# Mutating a nanobody against a bacterial DUF5615 domain-containing protein

Target sequence: MKLLLDQGLPRSTAILLRELGIDTIHIGEIGLSEAEDTEIIKMAREEGRVVVTLDADFHTLLALDEATFPSVIRIRIERLRAPALTELLLKVIDECEEELQQGAAVTIEPSRIRIRRLPLLPDV

Starting nanobody, numbered sequentially along the chain: QLQLVESGGGLVQAGGSMRLSCAASGSIIDSIMGWHRQAPGKQRELVAAILSDVARYDDSVKGRFTISRDNTKNTVYLQMNSLKVEDTAVYYCARFNVNDANRKYWGQGTQVTVSS

Modelled complex:
């Protein structure tokens, strides 16, 4: 599984994940700190990367396009230092591997993990 | 400075078991602790790594080796079962922490020799 960390996440999390053998890049490491979210989505889709973000905007963009990829993990837990965030992501990847490989929007809250399969559809 | 001391290596017959220990002179909380090995004439390679309670393994040792840690003793362990001759190497303990200017610290190594 390959990850792409959005600008809001620590670069050191990407370093830790790579040290643990997970193909991870941070958007700032490849000179795209100022890239639009649509550019990030396109690159992640082309490279088969799961986007990790603090931001709701990726879920919104995926819903508007009825996209099936990339999968997105949104972190809604505040004040996680890089080691704790790394541990959390490892656990999420292990628990949600099948869904993330098939296309999913995952939201991580302090007390639960929410998984929605892509494409995201309006409430009916 | 942080020091890592490996112990538990030696000679063992194929199919046998061995447990390596690595004692750190300081806290290992928030660090990736790992075991690497270097066989004669080969590059040093990652065997296993652990962050908190989450462990990852090289495919060649999955199901045979187990990494664990004891934070109260600042010690990491490698339990090696079903040993094969190709597991013969010097085993090095390693610590990685982003707070240490992304430096990776190594022990002196312990020899593991698996005889047929």
């Amino acid at each position: 599984m390959k990850l792409l960390l959005d600008q809001g996440l620590p670069r050191s999390t990407a370093i830790l994940l790579r040290e643990l053998g997970i193909d991870t890049i941070h958007i700032g490491e490849i000179g795209l700190s100022e890239a639009e979210d649509t550019e990030i989505i396109k690159m992640a889709r082309e490279e088969g990367r799961v986007v990790v973000t603090l931001d709701a905007d990726f879920h919104t963009l995926l819903a508007l396009d009825e996209a099936t990829f990339p999968s997105v993990i949104r972190i809604r837990i505040e004040r996680l230092r890089a080691p704790a965030l790394t541990e959390l992501l490892l656990k999420v990847i292990d628990e949600c591997e099948e869904e993330l490989q098939q296309g999913a929007a995952v939201t991580i809250e302090p007390s639960r993990i929410r998984i929605r399969r892509l494409p995201l559809l309006p409430d009916v | 400075q942080l020091q890592l001391v490996e112990s538990g290596g030696g000679l063992v017959q194929a199919g046998g078991s061995m447990r390596l220990s690595c004692a750190a002179s300081g806290s290992i909380i928030d660090s990736i602790m790992g075991w690497h090995r270097q066989a004669p004439g080969k590059q040093r390679e990652l065997v296993a790594a652990i962050l908190s309670d989450v462990a990852r393994y090289d495919d060649s040792v999955k199901g045979r080796f187990t990494i664990s840690r004891d934070n109260t003793k600042n010690t990491v362990y490698l339990q090696m079962n079903s040993l094969k001759v190709e597991d013969t190497a010097v085993y090095y303990c390693a610590r990685f922490n982003v707070n240490d200017a992304n430096r990776k610290y190594w022990g002196q190594g312990t020899q593991v020799t698996v005889s047929s």

All structures and binding effects here are computational predictions; none was measured.

## 1. Asp30Asn + Ile32Thr + Asp53Lys

For binding to the target, Asp30Asn + Ile32Thr + Asp53Lys is predicted to be very harmful. In the starting binder's CDR1, Asp30 rests on target Pro83, and Ile32 lies against target Leu16, Glu19 and Leu20. Asp53, in CDR2, only grazes target Glu87. The variant cannot be placed reliably, perhaps because threonine covers the leucines poorly, and the starting design remains the running best.

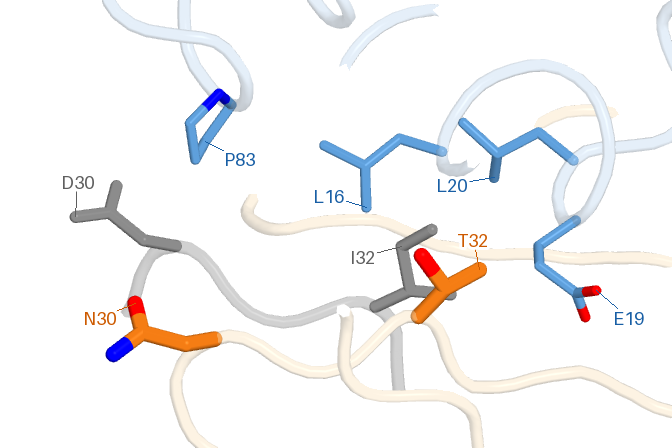
Ile32Thr and Asp30Asn, with old side chains in gray, new ones in orange, and target Leu16, Glu19, Leu20 and Pro83 in blue. The close-ups each come from a single predicted structure, whose polar contacts are dashed; only those that persist from model to model count as bonds in the text.

## 2. Ile32Gln

The binder is altered by Ile32Gln alone. Its predicted grip is thereby greatly loosened, and no dependable complex emerges. A polar amide replaces the hydrocarbon that covered target Leu16 and Leu20. Burying an amide without hydrogen-bond partners is costly, which probably explains the loss.

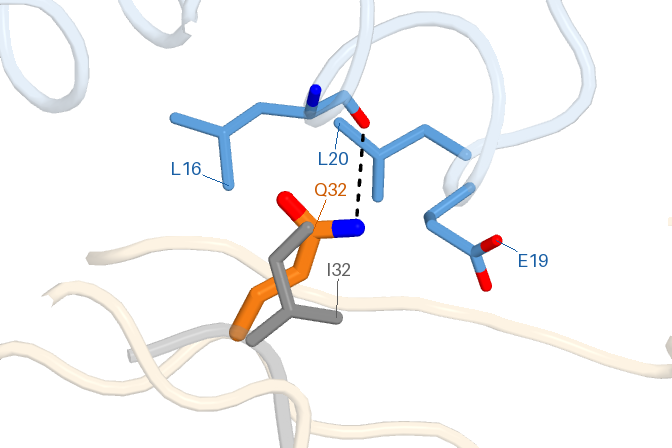
Ile32Gln beside target Leu16, Glu19 and Leu20.

## 3. Ile32Thr + Ala49Arg + Leu51Phe

The Ile32Thr + Ala49Arg + Leu51Phe change badly hurts predicted binding. In the running best's CDR2, Ala49 brushes target Leu20, while Leu51 bridges target Leu20 and Thr86. The variant's position is uncertain. Bulkier side chains may crowd Leu20 while threonine weakens its nonpolar cover, but these effects cannot be separated.

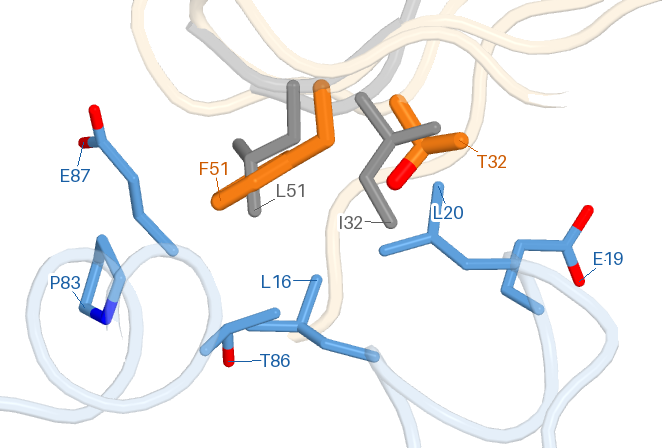
Leu51Phe and Ile32Thr with target Leu16, Leu20, Pro83 and Thr86.

## 4. Ile32Asn + Ser52His + Phe96Tyr

According to the structural model, Ile32Asn + Ser52His + Phe96Tyr sharply decreases binding. Binder Ser52 originally hydrogen-bonds to target Glu87, and Phe96, in CDR3, covers target Ile15, Leu16 and Glu19. No trustworthy structure shows what becomes of these contacts, though another amide at position 32 is a plausible cause.

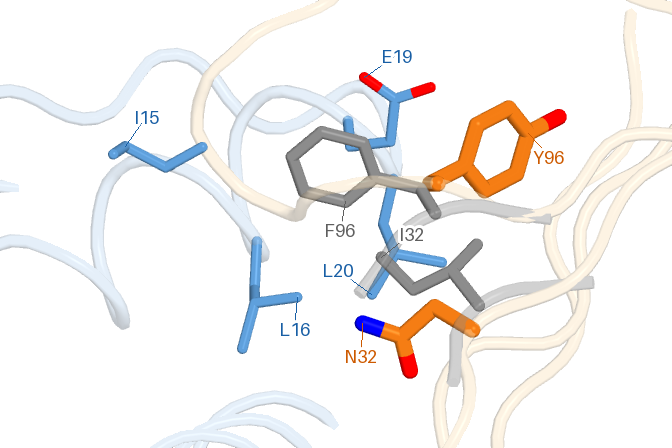
Ile32Asn and Phe96Tyr, overlaid on the earlier pose, with target Ile15, Leu16, Glu19 and Leu20.

## 5. Ile32Met + Leu51Lys + Asn102Gln

Introducing Ile32Met + Leu51Lys + Asn102Gln is expected to lower binding severely, and the binder finds no clear seat. Methionine keeps position 32 nonpolar, and Asn102 in CDR3 only skims target Ile15. Suspicion therefore falls on Lys51, which brings a charge to where leucine met target Leu20.

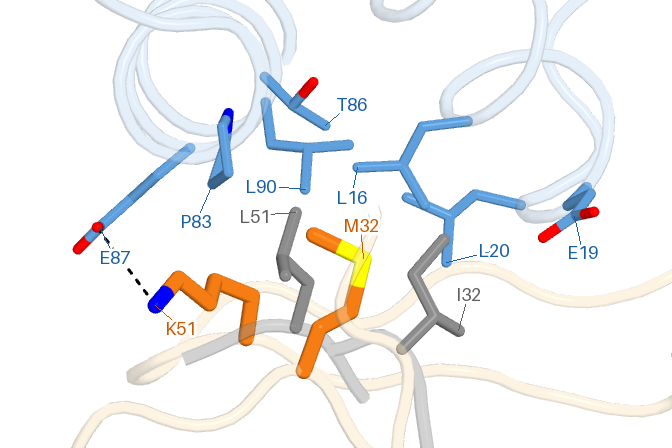
Ile32Met and Leu51Lys with target Leu16, Leu20, Thr86 and Leu90.

## 6. Asp30Arg + Arg56Phe + Val98Ile

From what the model says, Asp30Arg + Arg56Phe + Val98Ile likely diminishes binding greatly. In the running best, Arg56 of CDR2 hydrogen-bonds to the backbone of target Leu20 and leans on Ile22 and Leu90. Binder Val98, in CDR3, meets target Ser12, Ile15 and Leu16. Phenylalanine cannot supply that hydrogen bond, but without a credible complex, either accompanying mutation could also be responsible.

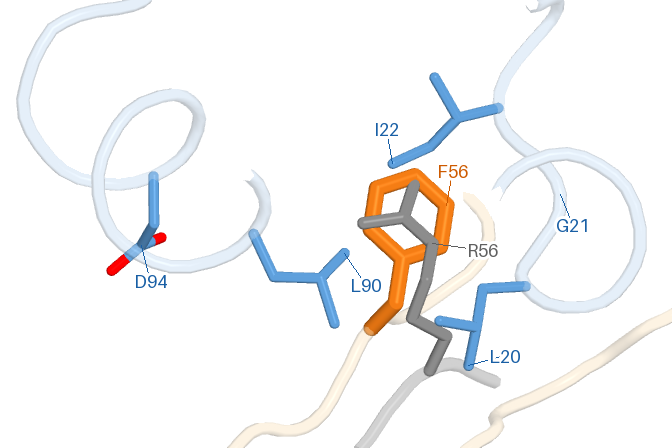
Arg56Phe near target Leu20, Gly21, Ile22, Leu90 and Asp94.

## 7. Leu51Lys

For predicted binding, Leu51Lys alone is highly damaging, leaving no reliable arrangement of the chains. The original leucine sits between target Leu20 and Thr86, where lysine would presumably have to shed water from its charged tip. This mutation could by itself account for the outcome of variant 5.

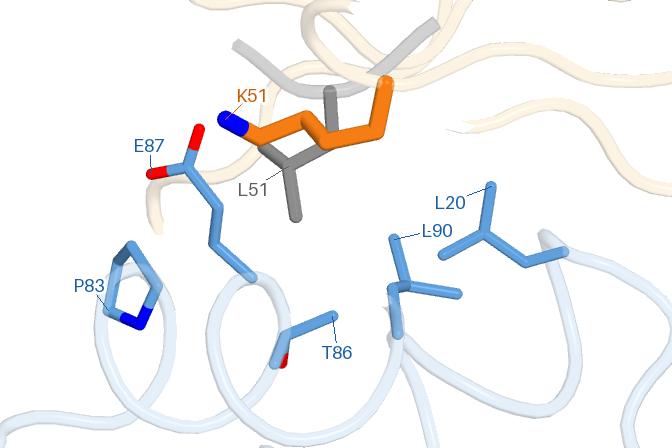
Leu51Lys among target Leu20, Pro83, Thr86, Glu87 and Leu90.

## 8. Ile32Met + Leu51Phe

The binder is altered by Ile32Met + Leu51Phe, and its modelled grip is loosened. Met32 keeps isoleucine's partners, while Phe51 retains target Leu20 and Thr86 and adds Pro83 and Glu87. Elsewhere, binder Val54 loses target Lys91, and binder Val98 trades target Ile15 for Pro83. These nonpolar replacements preserve a defined interface, but their shapes may fit it less well.

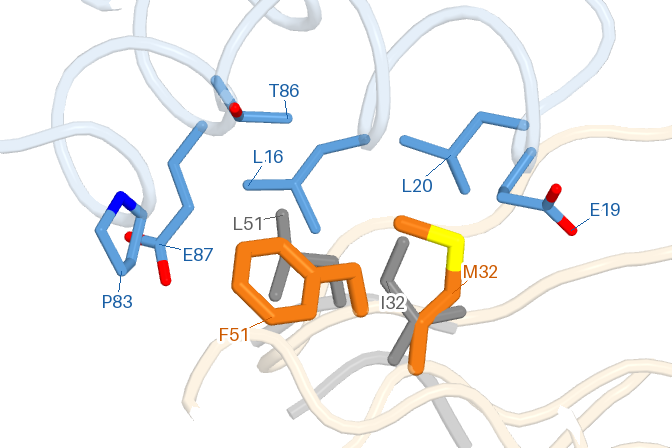
Leu51Phe and Ile32Met with target Leu16, Leu20, Pro83, Thr86 and Glu87.

## 9. Ile32Val + Leu51Lys + Phe96Lys

The Ile32Val + Leu51Lys + Phe96Lys change hurts computed binding. It trims the side chain over target Leu16 and Leu20, removes the ring beside target Ile15 and repeats the unfavorable Lys51. The variant's placement is unresolved, so contacts cannot explain why the loss is milder than with Leu51Lys alone.

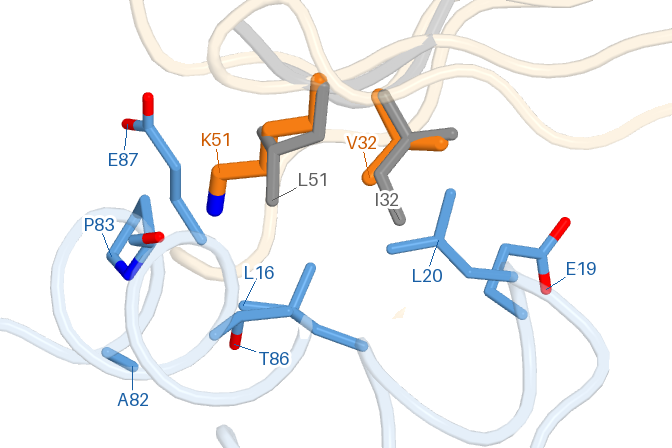
Leu51Lys and Ile32Val, overlaid on the earlier pose, with target Leu16, Leu20, Pro83 and Thr86.

## 10. Arg56Phe + Phe96Asn

According to the structural model, Arg56Phe + Phe96Asn leaves binding about the same. The binder shifts, and Phe56, lacking arginine's hydrogen bond, settles against target Leu16, Leu20, Pro83, Thr86, Glu87 and Leu90. Asn96 touches only target Ile15, while binder His36 gains a hydrogen bond to target Glu19. New contacts seem to offset lost ones, and neither mutation is kept.

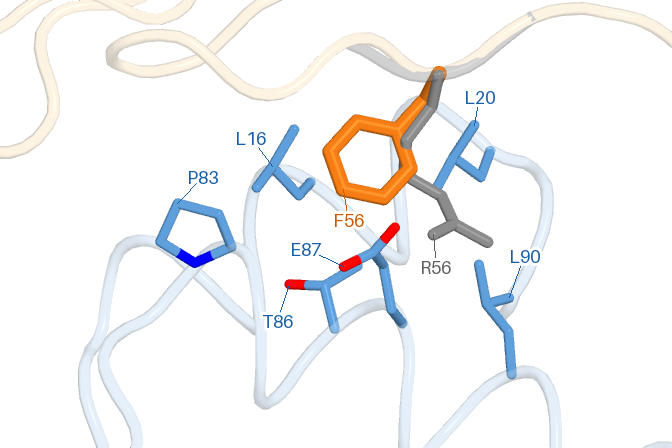
Arg56Phe, with the old binder overlaid on the new pose, beside target Leu16, Leu20, Thr86 and Leu90.

## 11. Arg56Glu + Val98Phe

Introducing Arg56Glu + Val98Phe is predicted to lower binding steeply, with no convincing complex. Glutamate cannot donate arginine's hydrogen bond to the target Leu20 backbone and may be repelled by target Asp94. Phenylalanine could also be too bulky for valine's place against target Ser12, Ile15 and Leu16.

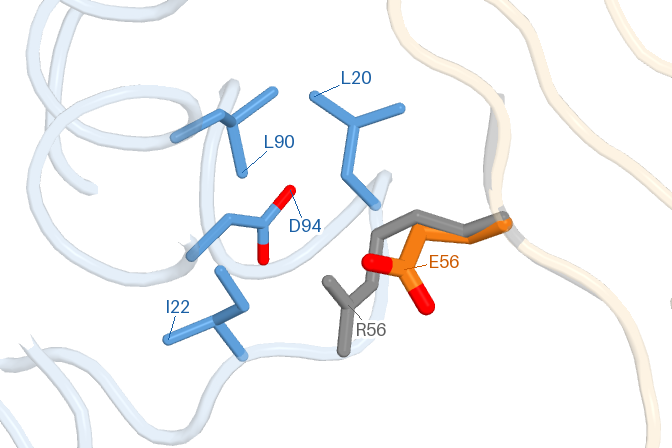
Arg56Glu, overlaid on the earlier pose, with target Leu20, Ile22, Leu90 and Asp94.

## 12. Asn99Tyr

From what the model says, Asn99Tyr likely enhances binding greatly. Asn99, in CDR3, has no consistent partner, whereas tyrosine rests on target Pro83. Aromatic rings pair well with proline, which may anchor the loop. Binder Val98 also moves from target Ser12 and Ile15 to Pro83, and binder Leu51 gains target Glu87 and Leu90. This variant becomes the running best.

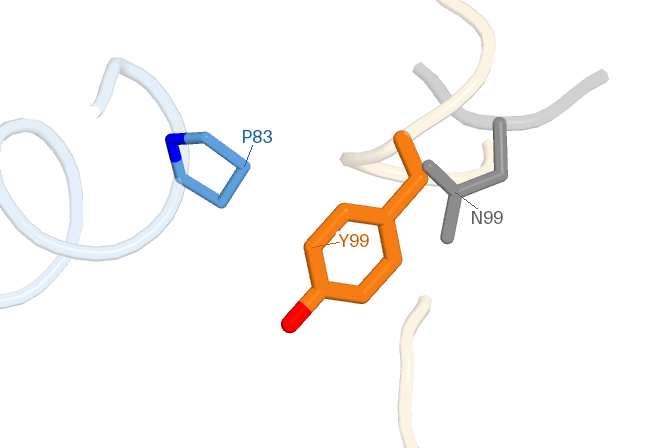
Asn99Tyr and target Pro83, with the old binder overlaid on the new pose.

## 13. Ile32Thr + Tyr99Lys

For binding to the target, Ile32Thr + Tyr99Lys is computed to be very harmful. The binder gives up both its ring on target Pro83 and its isoleucine on target Leu16 and Leu20, and can no longer be positioned with confidence. Either loss could matter. The running best keeps Ile32 and Tyr99.

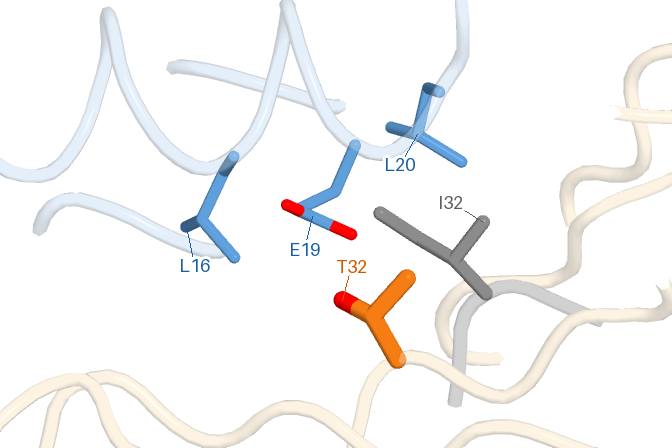
Ile32Thr beside target Leu16, Glu19 and Leu20.

## 14. Leu51Ile + Val54Ile + Val98Leu

The binder is altered by Leu51Ile + Val54Ile + Val98Leu. Its predicted grip is thereby tightened. Ile51 holds target Leu20 and Glu87 while exchanging Leu90 for Thr86. Ile54, in CDR2, adds target Glu87 to Leu90 and Lys91, and Leu98 stays on target Leu16 and Pro83. A closer nonpolar fit may outweigh the loss of binder Ser52's hydrogen bond to Glu87. All three mutations carry forward, their separate contributions unknown.

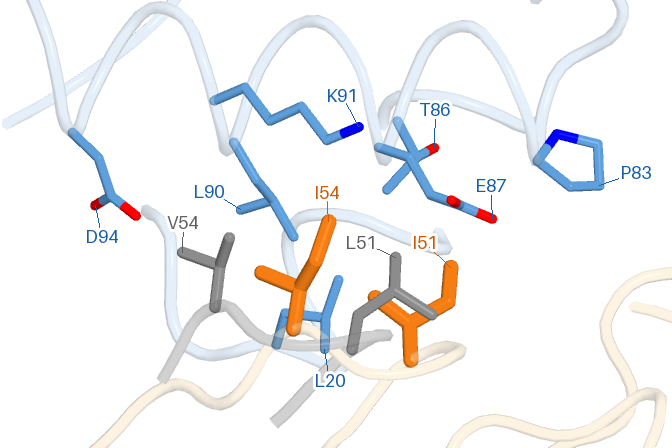
Leu51Ile and Val54Ile with target Leu20, Thr86, Glu87, Leu90 and Lys91.

## 15. Ile51Val + Arg56Ala + Lys104Arg

The Ile51Val + Arg56Ala + Lys104Arg change severely hurts modelled binding. In the running best, Arg56 forms a salt bridge with target Asp94, as Lys104 of CDR3 does with target Glu19. No firm structure results. Alanine is the likeliest culprit, since it removes both the charge and the long chain lying on target Ile22 and Leu90, but the two conservative mutations may contribute.

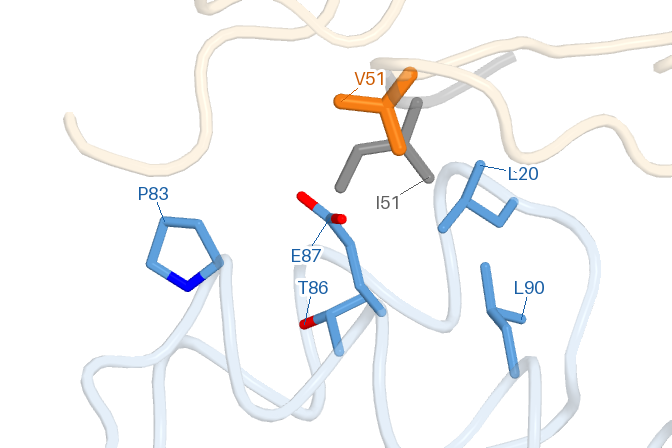
Ile51Val, overlaid on the earlier pose, with target Leu20, Thr86, Glu87 and Leu90.

## 16. Ile54Trp + Phe96Lys

According to the structural model, Ile54Trp + Phe96Lys leaves binding essentially unaffected. Trp54 keeps target Leu90 and Lys91 and swaps Glu87 for Asp94, while Lys96 retains only target Glu19. Binder Ser52 and Arg56 regain their original hydrogen bonds, although Arg56 leaves target Leu90. The changes appear to balance, and the running best stands.

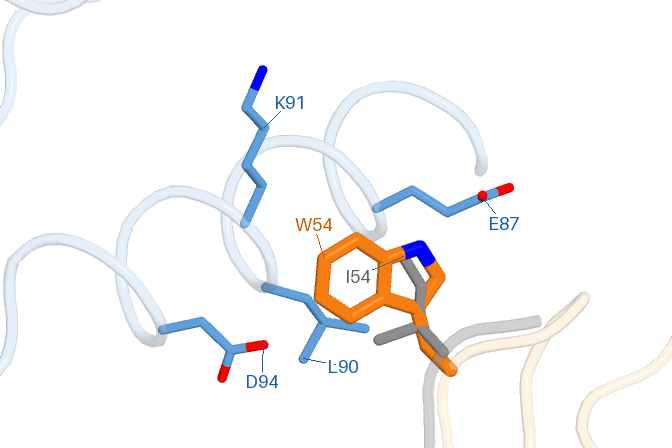
Ile54Trp with target Glu87, Leu90, Lys91 and Asp94.

## 17. Ile54Leu + Phe96Val

Introducing Ile54Leu + Phe96Val is predicted to raise binding. Leu54 keeps target Glu87 and Leu90 but releases Lys91, and Val96 touches only target Glu19. Meanwhile binder Ala101 reaches target Leu16, binder Ile32 regains target Glu19, and binder Arg56 leans on target Leu20. Removing the ring may let neighbors settle closer, though neither mutation is tested alone. Both are kept.

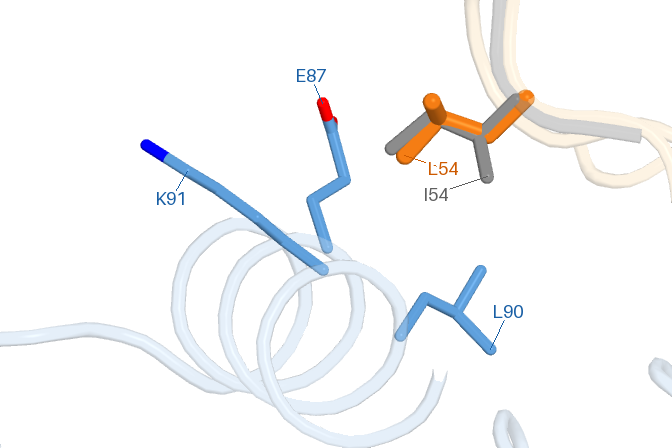
Ile54Leu with target Glu87, Leu90 and Lys91.

## What the target wants from a binder

Variant 17 is the best overall, with far stronger predicted binding than the start. It carries Leu51Ile + Val54Leu + Phe96Val + Val98Leu + Asn99Tyr.

Final sequence: QLQLVESGGGLVQAGGSMRLSCAASGSIIDSIMGWHRQAPGKQRELVAAIISDLARYDDSVKGRFTISRDNTKNTVYLQMNSLKVEDTAVYYCARVNLYDANRKYWGQGTQVTVSS

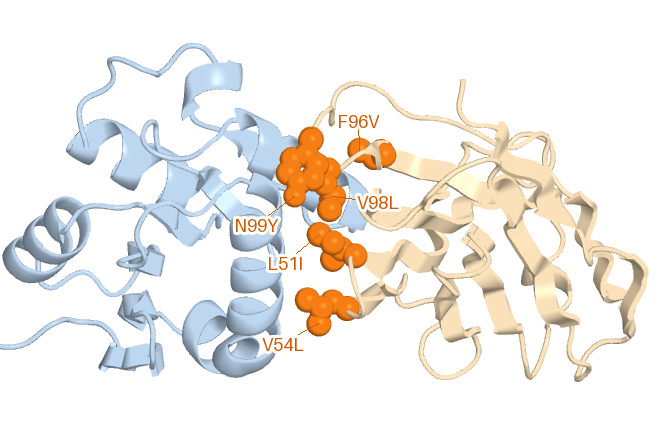
The final complex, with the target pale blue, the binder pale orange and side chains differing from the start as orange spheres.

The predictions favor nonpolar cover for the helical surface around target Leu16, Leu20, Pro83 and Leu90. Binder Ile32 and Ile51 supply branched aliphatic side chains around Leu20, flanked by Leu54 and Leu98. Tyrosine at binder position 99, against Pro83, is the only mutation shown to improve predicted binding on its own.

Around this patch, the favored design pairs positive side chains with the target's acids: binder Arg56 with Asp94 and binder Lys104 with Glu19, although neither pairing is tested in isolation. Binder positions 54 and 96 look more permissive, with several nonpolar shapes accepted at 54 and no ring required at 96.

The predictions argue most clearly against a polar side chain at binder position 32 or lysine at 51. More tentatively, they disfavor methionine at 32 combined with phenylalanine at 51, and alanine or glutamate at 56.